# Fitting a minibinder to a YbaB/EbfC protein

The target is a YbaB/EbfC family nucleoid-associated protein from Actinomycetes: MQDLDSGPRPPRLDHERLRTNLLTVQQELGRVRATADSDDGLVSATVGGRGELLDLVLDPRIYRSTDSTALAETILGTVRDAVELAADEAFELTRDVLSAKATRDRADLAFDPLLEQLDRGGRP

The starting binder has 85 residues: SAFAVYQIPEQQLNLLLDIFDRIFEGNAPTEEEVRQMTEKYKEKALEAVRKAGLDEALKMVEEAFKEIEEVALDFWETLVEDAAN

In silico complex, binder last:
Amino acid sequence: MQDLDSGPRPPRLDHERLRTNLLTVQQELGRVRATADSDDGLVSATVGGRGELLDLVLDPRIYRSTDSTALAETILGTVRDAVELAADEAFELTRDVLSAKATRDRADLAFDPLLEQLDRGGRP
Amino acid sequence: SAFAVYQIPEQQLNLLLDIFDRIFEGNAPTEEEVRQMTEKYKEKALEAVRKAGLDEALKMVEEAFKEIEEVALDFWETLVEDAAN
């Protein structure tokens, strides 16, 4: 039926590629980890994407002081710093797909791998 | 500080995937349902921010989901049109 008019069809949307891209970003978001160090270098904290503490390293020099309150405050600050770094990474990972400003400016581009394929149909 | 901020991009991604999967599983949402789904994922992010005690981030959630709704509607419209072919 459509044989004589079956010259090159426009490319279909690559639904598998679009879904895979979204899932890949979701997977990378779930793998986000960030490490921060205290100013004195005695505390290192690593957190995951949801703020979960994954690792806490205390340099043995912490035992030179008996001020446990100051140490606790340093640990909490270091964890907080790591959480902020992890959040920065999460926003960078999703910026091209989900960032409200990038999405508004690039609404046609956020899902444009498929539209770009259509635009390039005569070229690639 | 930023503990619950991860919930914003995570729930935004979940929204887009949910829309995609419904369309290509033969259960396409209506426009009103897309708006309701946006509210559903917004509420999940709000809950996480409240649990973390980050009242300042509540405004971030509201702004982010106001903006992602436009993205979600455009995404839905594009995919529904393509799936109809």

The site is largely helical, with greasy target residues such as Leu22, Phe91 and Leu98 flanked by His15, Arg19 and Arg50. The binder meets it with helices 1 and 3. All structures and binding effects here are inferred by computation, not observed. Each mutant is made from and compared with the reference, the best design so far.

## Helix 1 and its neighbours

Problem: Binder Glu10 forms a salt bridge with target Arg50, and binder Leu17 packs against target Leu22 and Leu23. Evaluate E10L with L17F: is the predicted binder better, worse or equivalent?

Solution: Far worse. No reliable pose emerges. The larger ring at 17 may crowd the target's leucines, but neither replacement is tested alone.

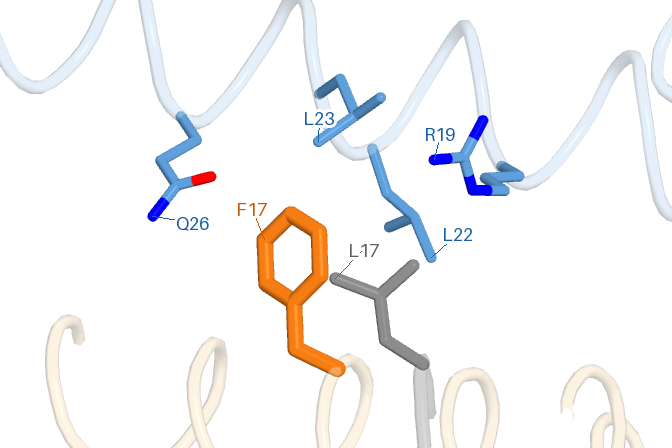
L17F near target Arg19, Leu22 and Leu23, with the old side chain gray, the new one orange and target residues blue. Here and below, any dashes link polar atoms that lie close in one sampled model; a bond that most other predictions lack is treated as absent in the text.

Problem: Binder Leu16 touches target Leu98, while binder Phe75 lies against target Leu18 and Phe111. What is the predicted binding outcome of L16M with F75H?

Solution: A large reduction, with no dependable placement. Polar histidine may be a poor substitute for phenylalanine between greasy neighbours.

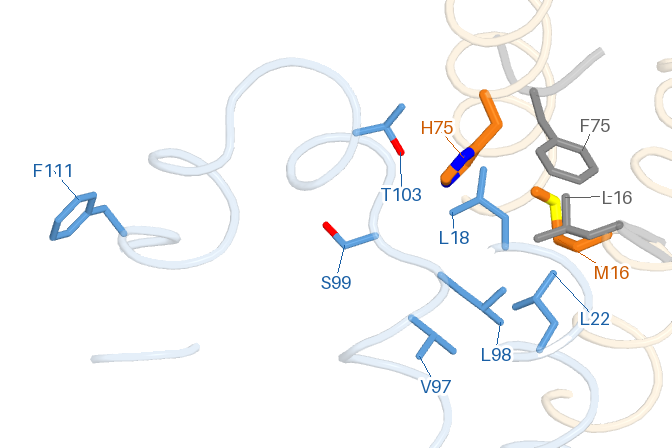
F75H and L16M with target Leu18, Leu98 and Phe111.

Problem: Binder Glu10 pairs with target Arg50, and binder Gln12 rests on target Leu98. What is the computed verdict on E10D with Q12E?

Solution: Strongly detrimental. The binding arrangement becomes uncertain. One possible cost is placing Glu12's charge beside a leucine.

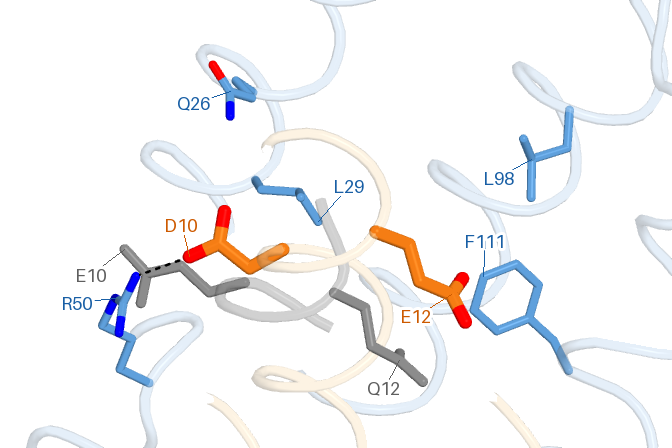
E10D and Q12E with target Arg50 and Leu98.

Problem: Binder Leu16 contacts target Leu98, and binder Asp82 hydrogen-bonds to target His15. What do L16F and D82E do to the complex's predicted strength?

Solution: Nothing notable. In a shifted pose, Phe16 keeps the leucine contact, while Glu82 only grazes target Leu13. The hydrogen bond seems dispensable.

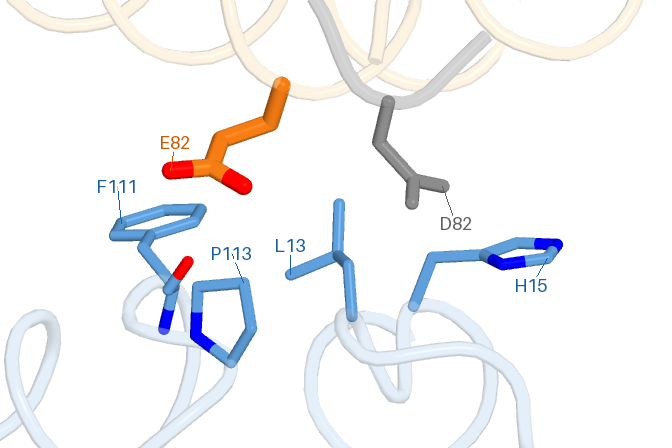
D82E with target Leu13 and His15.

Problem: Binder Glu10 and Asp21 form salt bridges with target Arg50 and Arg19, respectively. With E10R and D21S, should we expect a better, worse or equivalent binder?

Solution: Far worse, without a credible pose. Both acidic partners disappear, and their contributions cannot be separated.

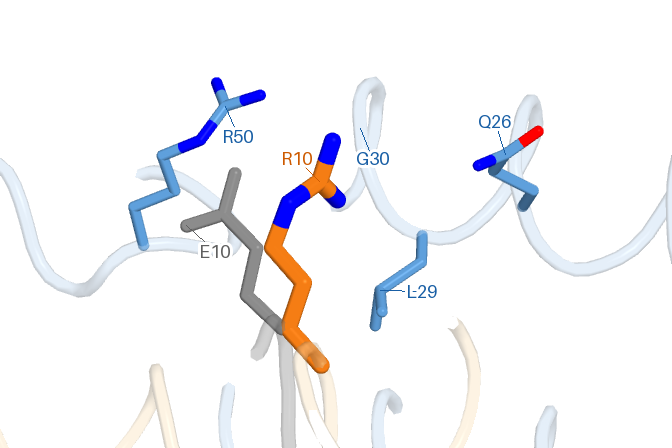
E10R with target Gln26 and Arg50.

## Helix 3 and the His15 end

Problem: Binder Glu67 has no lasting target contact, whereas Phe75 meets target Leu18 and Phe111. What binding outcome is predicted for E67A with F75V?

Solution: A reduction. Neither new residue holds a contact, and packing rearranges around target His15. Valine is probably too short to replace the ring.

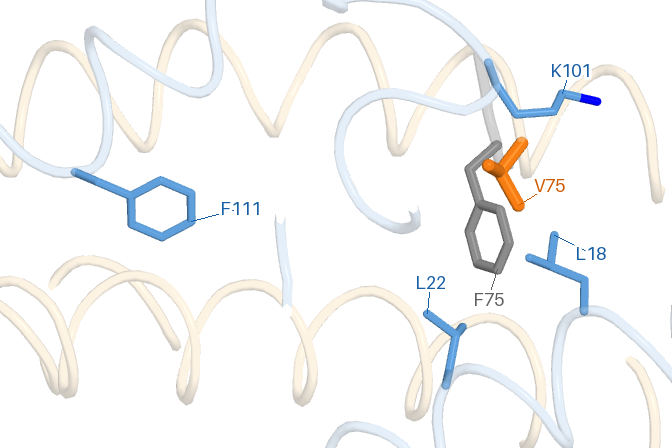
F75V with target Leu18 and Phe111.

Problem: Binder Phe75 packs against target Leu18 and Phe111, and binder Asp82 bonds to target His15. What is the modelled verdict on F75V with D82P?

Solution: Detrimental. The pose moves, Val75 merely brushes target Leu18, and Pro82 makes no stable contact. Two setbacks sharing F75V suggest that position 75 needs bulk.

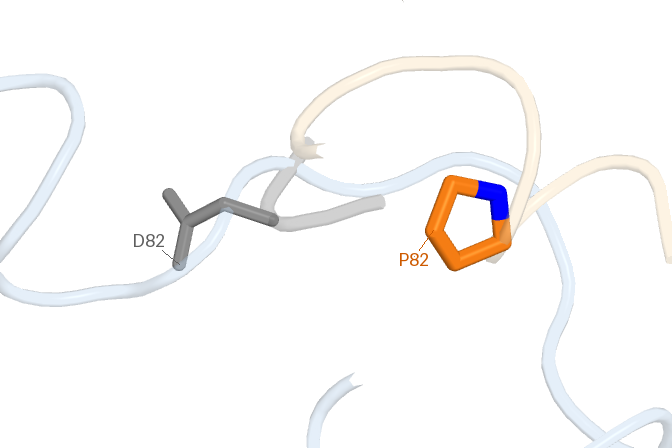
D82P, with the old binder superposed on the new pose.

Problem: Binder Phe20 lies against target His15, Leu18 and Arg19, and binder Ile68 against target Leu98. What do F20H and I68F do to predicted binding strength?

Solution: They strengthen it, and this mutant becomes the reference. His20 packs against target His15 and Arg19 and hydrogen-bonds to the backbone and side chain of His15. Phe68 retains the leucine contact, though binder Val5 and Pro9 lose target Phe91. A polar ring plausibly suits this polar edge, but either replacement could be responsible.

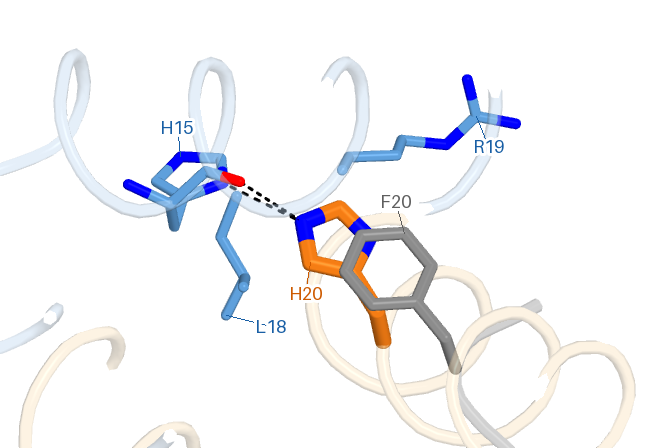
F20H with target His15, Leu18 and Arg19.

## Along the face of helix 1

Problem: Binder Leu13 sits among target Val25, Gln26 and Leu98, while binder Asn85 has no regular partner. Evaluate L13Y with N85Q: better, worse or equivalent in prediction?

Solution: Far worse. No convincing pose is found, perhaps because tyrosine overfills the space leucine occupies.

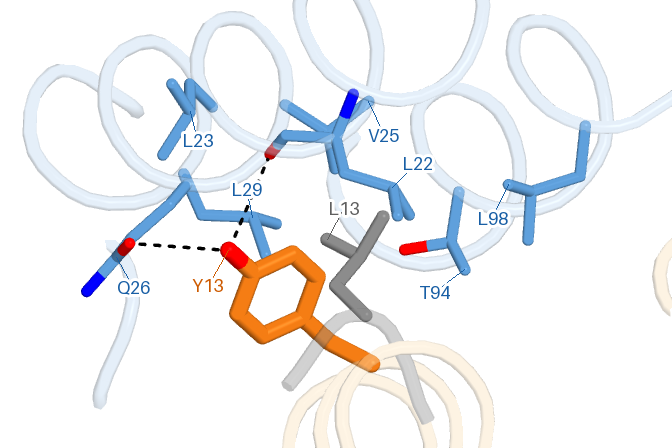
L13Y with target Val25, Gln26 and Leu98.

Problem: Binder Leu13 occupies that same niche, and binder Asp21 pairs with target Arg19. What is the expected binding outcome of L13F with D21Y?

Solution: A large reduction, leaving the placement unresolved. Crowding at 13 and the loss of the acid are both plausible causes.

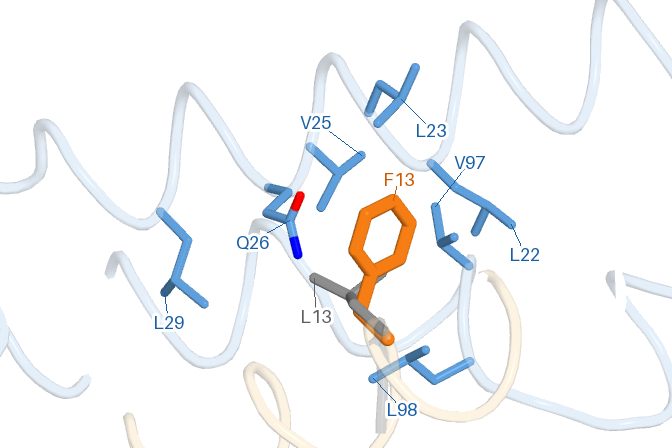
L13F, superposed on the earlier pose, with target Val25, Gln26 and Leu98.

Problem: Binder Glu10 bridges to target Arg50, and binder Leu17 touches target Leu22 and Leu23. What is the predicted verdict on E10K with L17I?

Solution: Neutral, so the reference stays. Similarly sized Ile17 keeps both leucine contacts, and Lys10 skims target Gln26 and Leu29. Tolerating a charge reversal suggests that this salt bridge matters little.

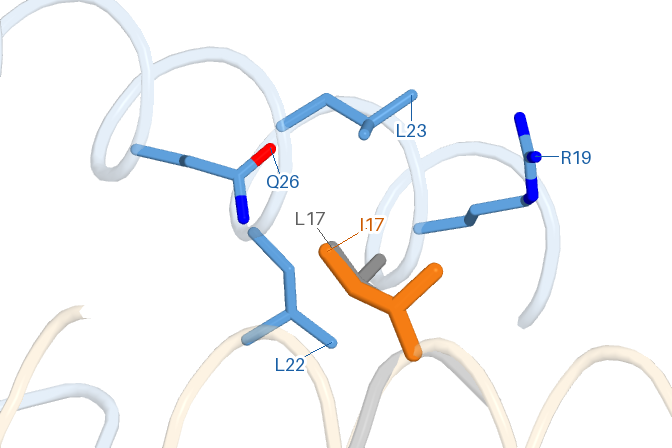
L17I with target Leu22 and Leu23, the old binder superposed on the new pose.

Problem: Binder Val5 now touches target Ala87, and binder Pro9 touches target Thr94. How do V5T and P9L affect the complex's computed strength?

Solution: They strengthen it, giving a new reference. Thr5 meets target Phe91, and Leu9 covers target Ala90, Phe91 and Thr94. Helix 3 gains contacts with target Ser99 and Ala100, while binder Glu10 loses its salt bridge. Leucine offers more greasy surface and suits a helix better than proline, which may explain the gain, although it is not isolated.

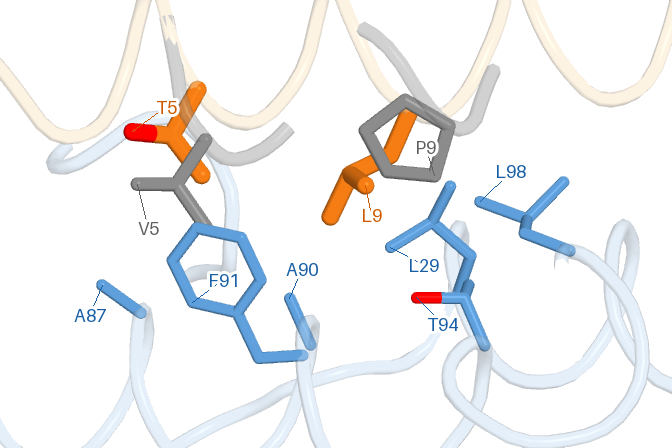
P9L and V5T with target Ala87, Ala90, Phe91 and Thr94.

Problem: Binder Leu13 contacts target Val25, Gln26 and Leu98, and binder Asn85 remains unengaged. Do L13F and N85L give a better, worse or equivalent predicted binder?

Solution: Far worse. Phe13 reaches target Leu22, Val25, Thr94 and Leu114, and Leu85 meets target Arg12. However, the pose shifts, parting binder Leu9 from target Ala90 and binder Gln12 from target Leu98. A ring at 13 probably cannot fit without displacing the helix.

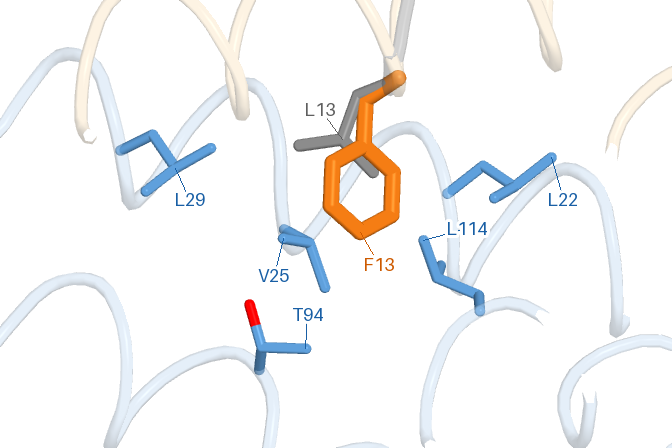
L13F with target Leu22, Val25, Thr94 and Leu114, the old binder superposed on the new pose.

Problem: Binder Gln12 leans on target Leu98, and binder Asn85 has no steady partner. What is the modelled binding outcome of Q12W with N85D?

Solution: A reduction. Trp12 keeps the contact and Asp85 stays free, but the pose changes. Binder Thr5, Phe68 and Val71 lose target Phe91, Leu98 and Ser99, respectively, perhaps pushed away by tryptophan's bulk.

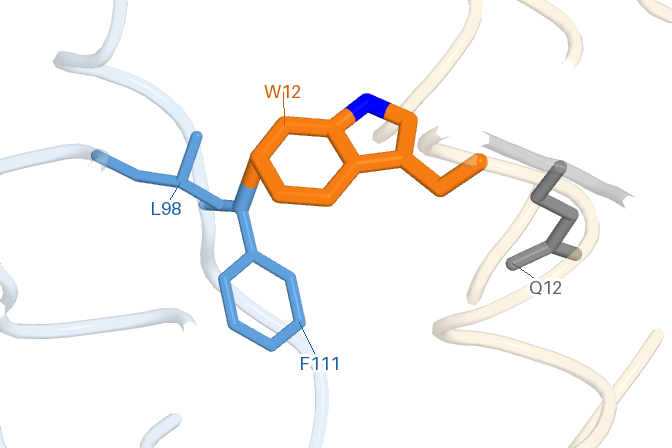
Q12W with target Leu98 and Phe111.

Problem: Binder Leu16 packs against target Leu22 and Leu98, and binder Leu17 against target Leu22 and Leu23. What is the computed verdict on L16A with L17K?

Solution: Strongly detrimental. Ala16 hardly reaches target Leu22, and Lys17 touches target Leu23 but approaches positive Arg19. The pose shifts and helix 3 sheds contacts. Lost packing and charge repulsion probably both contribute.

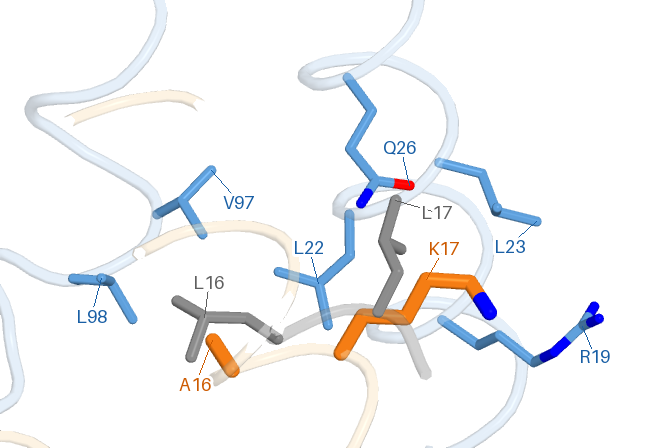
L17K and L16A with target Arg19, Leu22, Leu23 and Leu98.

Problem: Binder Leu16 and Leu17 together cover target Leu22, Leu23 and Leu98. What do L16R and L17W do to predicted binding strength?

Solution: They weaken it greatly, and no trustworthy pose remains. A charge and an oversized ring likely suit this leucine patch poorly.

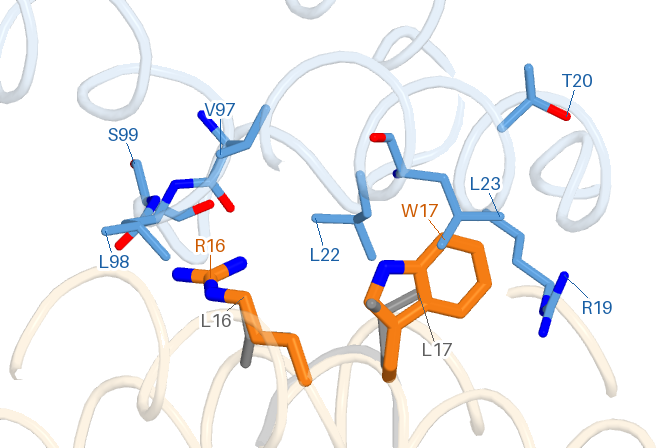
L17W and L16R, superposed on the earlier pose, with target Leu22, Leu23 and Leu98.

## The edges of the interface

Problem: Binder Glu10 now only brushes target Gln26 and Leu29. Binder Asp82 touches target Arg12 and Leu13, hydrogen-bonding to the latter's backbone. Evaluate E10L with D82K: better, worse or equivalent in prediction?

Solution: Equivalent, so neither is kept. Leu10 rests on target Gln26, and Lys82 grazes target Ala107. Both positions seem tolerant, which casts suspicion on L17F in the first mutant, though the reference has since changed.

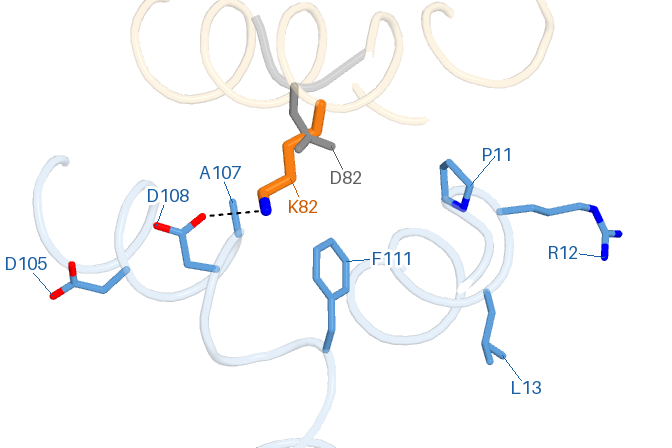
D82K with target Arg12, Leu13 and Ala107.

Problem: Binder Phe3 packs against target Arg50 and shares a backbone hydrogen bond with it, while binder Thr5 touches target Phe91. What is the predicted binding outcome of F3E with T5V?

Solution: No meaningful shift, and the reference stands. Glu3 forms a salt bridge with target Arg50, possibly offset by binder Tyr6 losing its hydrogen bond there. Val5 keeps the Phe91 contact, hinting that P9L drove the earlier gain.

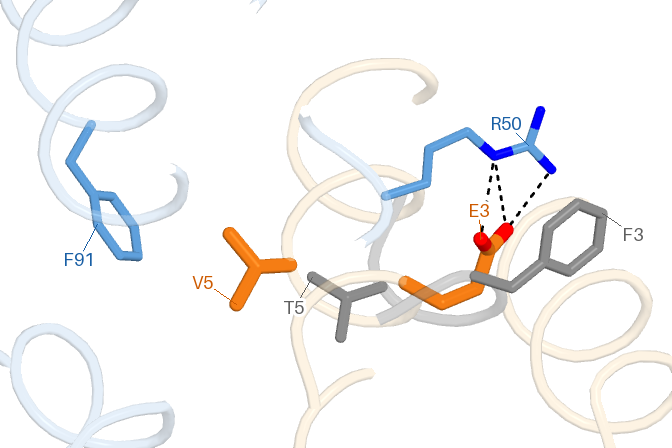
T5V and F3E with target Phe91 and Arg50.

## What the target wants

The best design carries V5T, P9L, F20H and I68F and is predicted to bind far better than the start: SAFATYQILEQQLNLLLDIHDRIFEGNAPTEEEVRQMTEKYKEKALEAVRKAGLDEALKMVEEAFKEFEEVALDFWETLVEDAAN

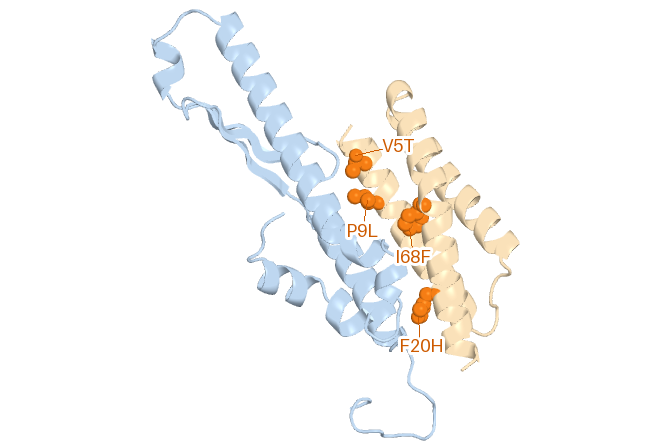
The final complex, with the target pale blue, the binder pale orange and side chains differing from the start as orange spheres.

The predictions favor a greasy stripe along binder helix 1: leucine at 9 against target Phe91, leucine at 13 against target Val25 and Leu98, leucine or phenylalanine at 16, and leucine or isoleucine at 17 against target Leu22 and Leu23. On helix 3, they favor phenylalanines at 68 and 75, facing target Leu98 and Leu18. At the polar end, they favor binder His20 bonding to target His15 and binder Asp21 pairing with target Arg19. Binder positions 3, 5, 10 and 82 appear more forgiving.

Because replacements come in pairs, these assignments remain inferences. The predictions disfavor rings at binder positions 13 and 17, positive charge at 16 or 17, tryptophan or glutamate at 12, losing the acid at 21, and a smaller or more polar side chain at 75.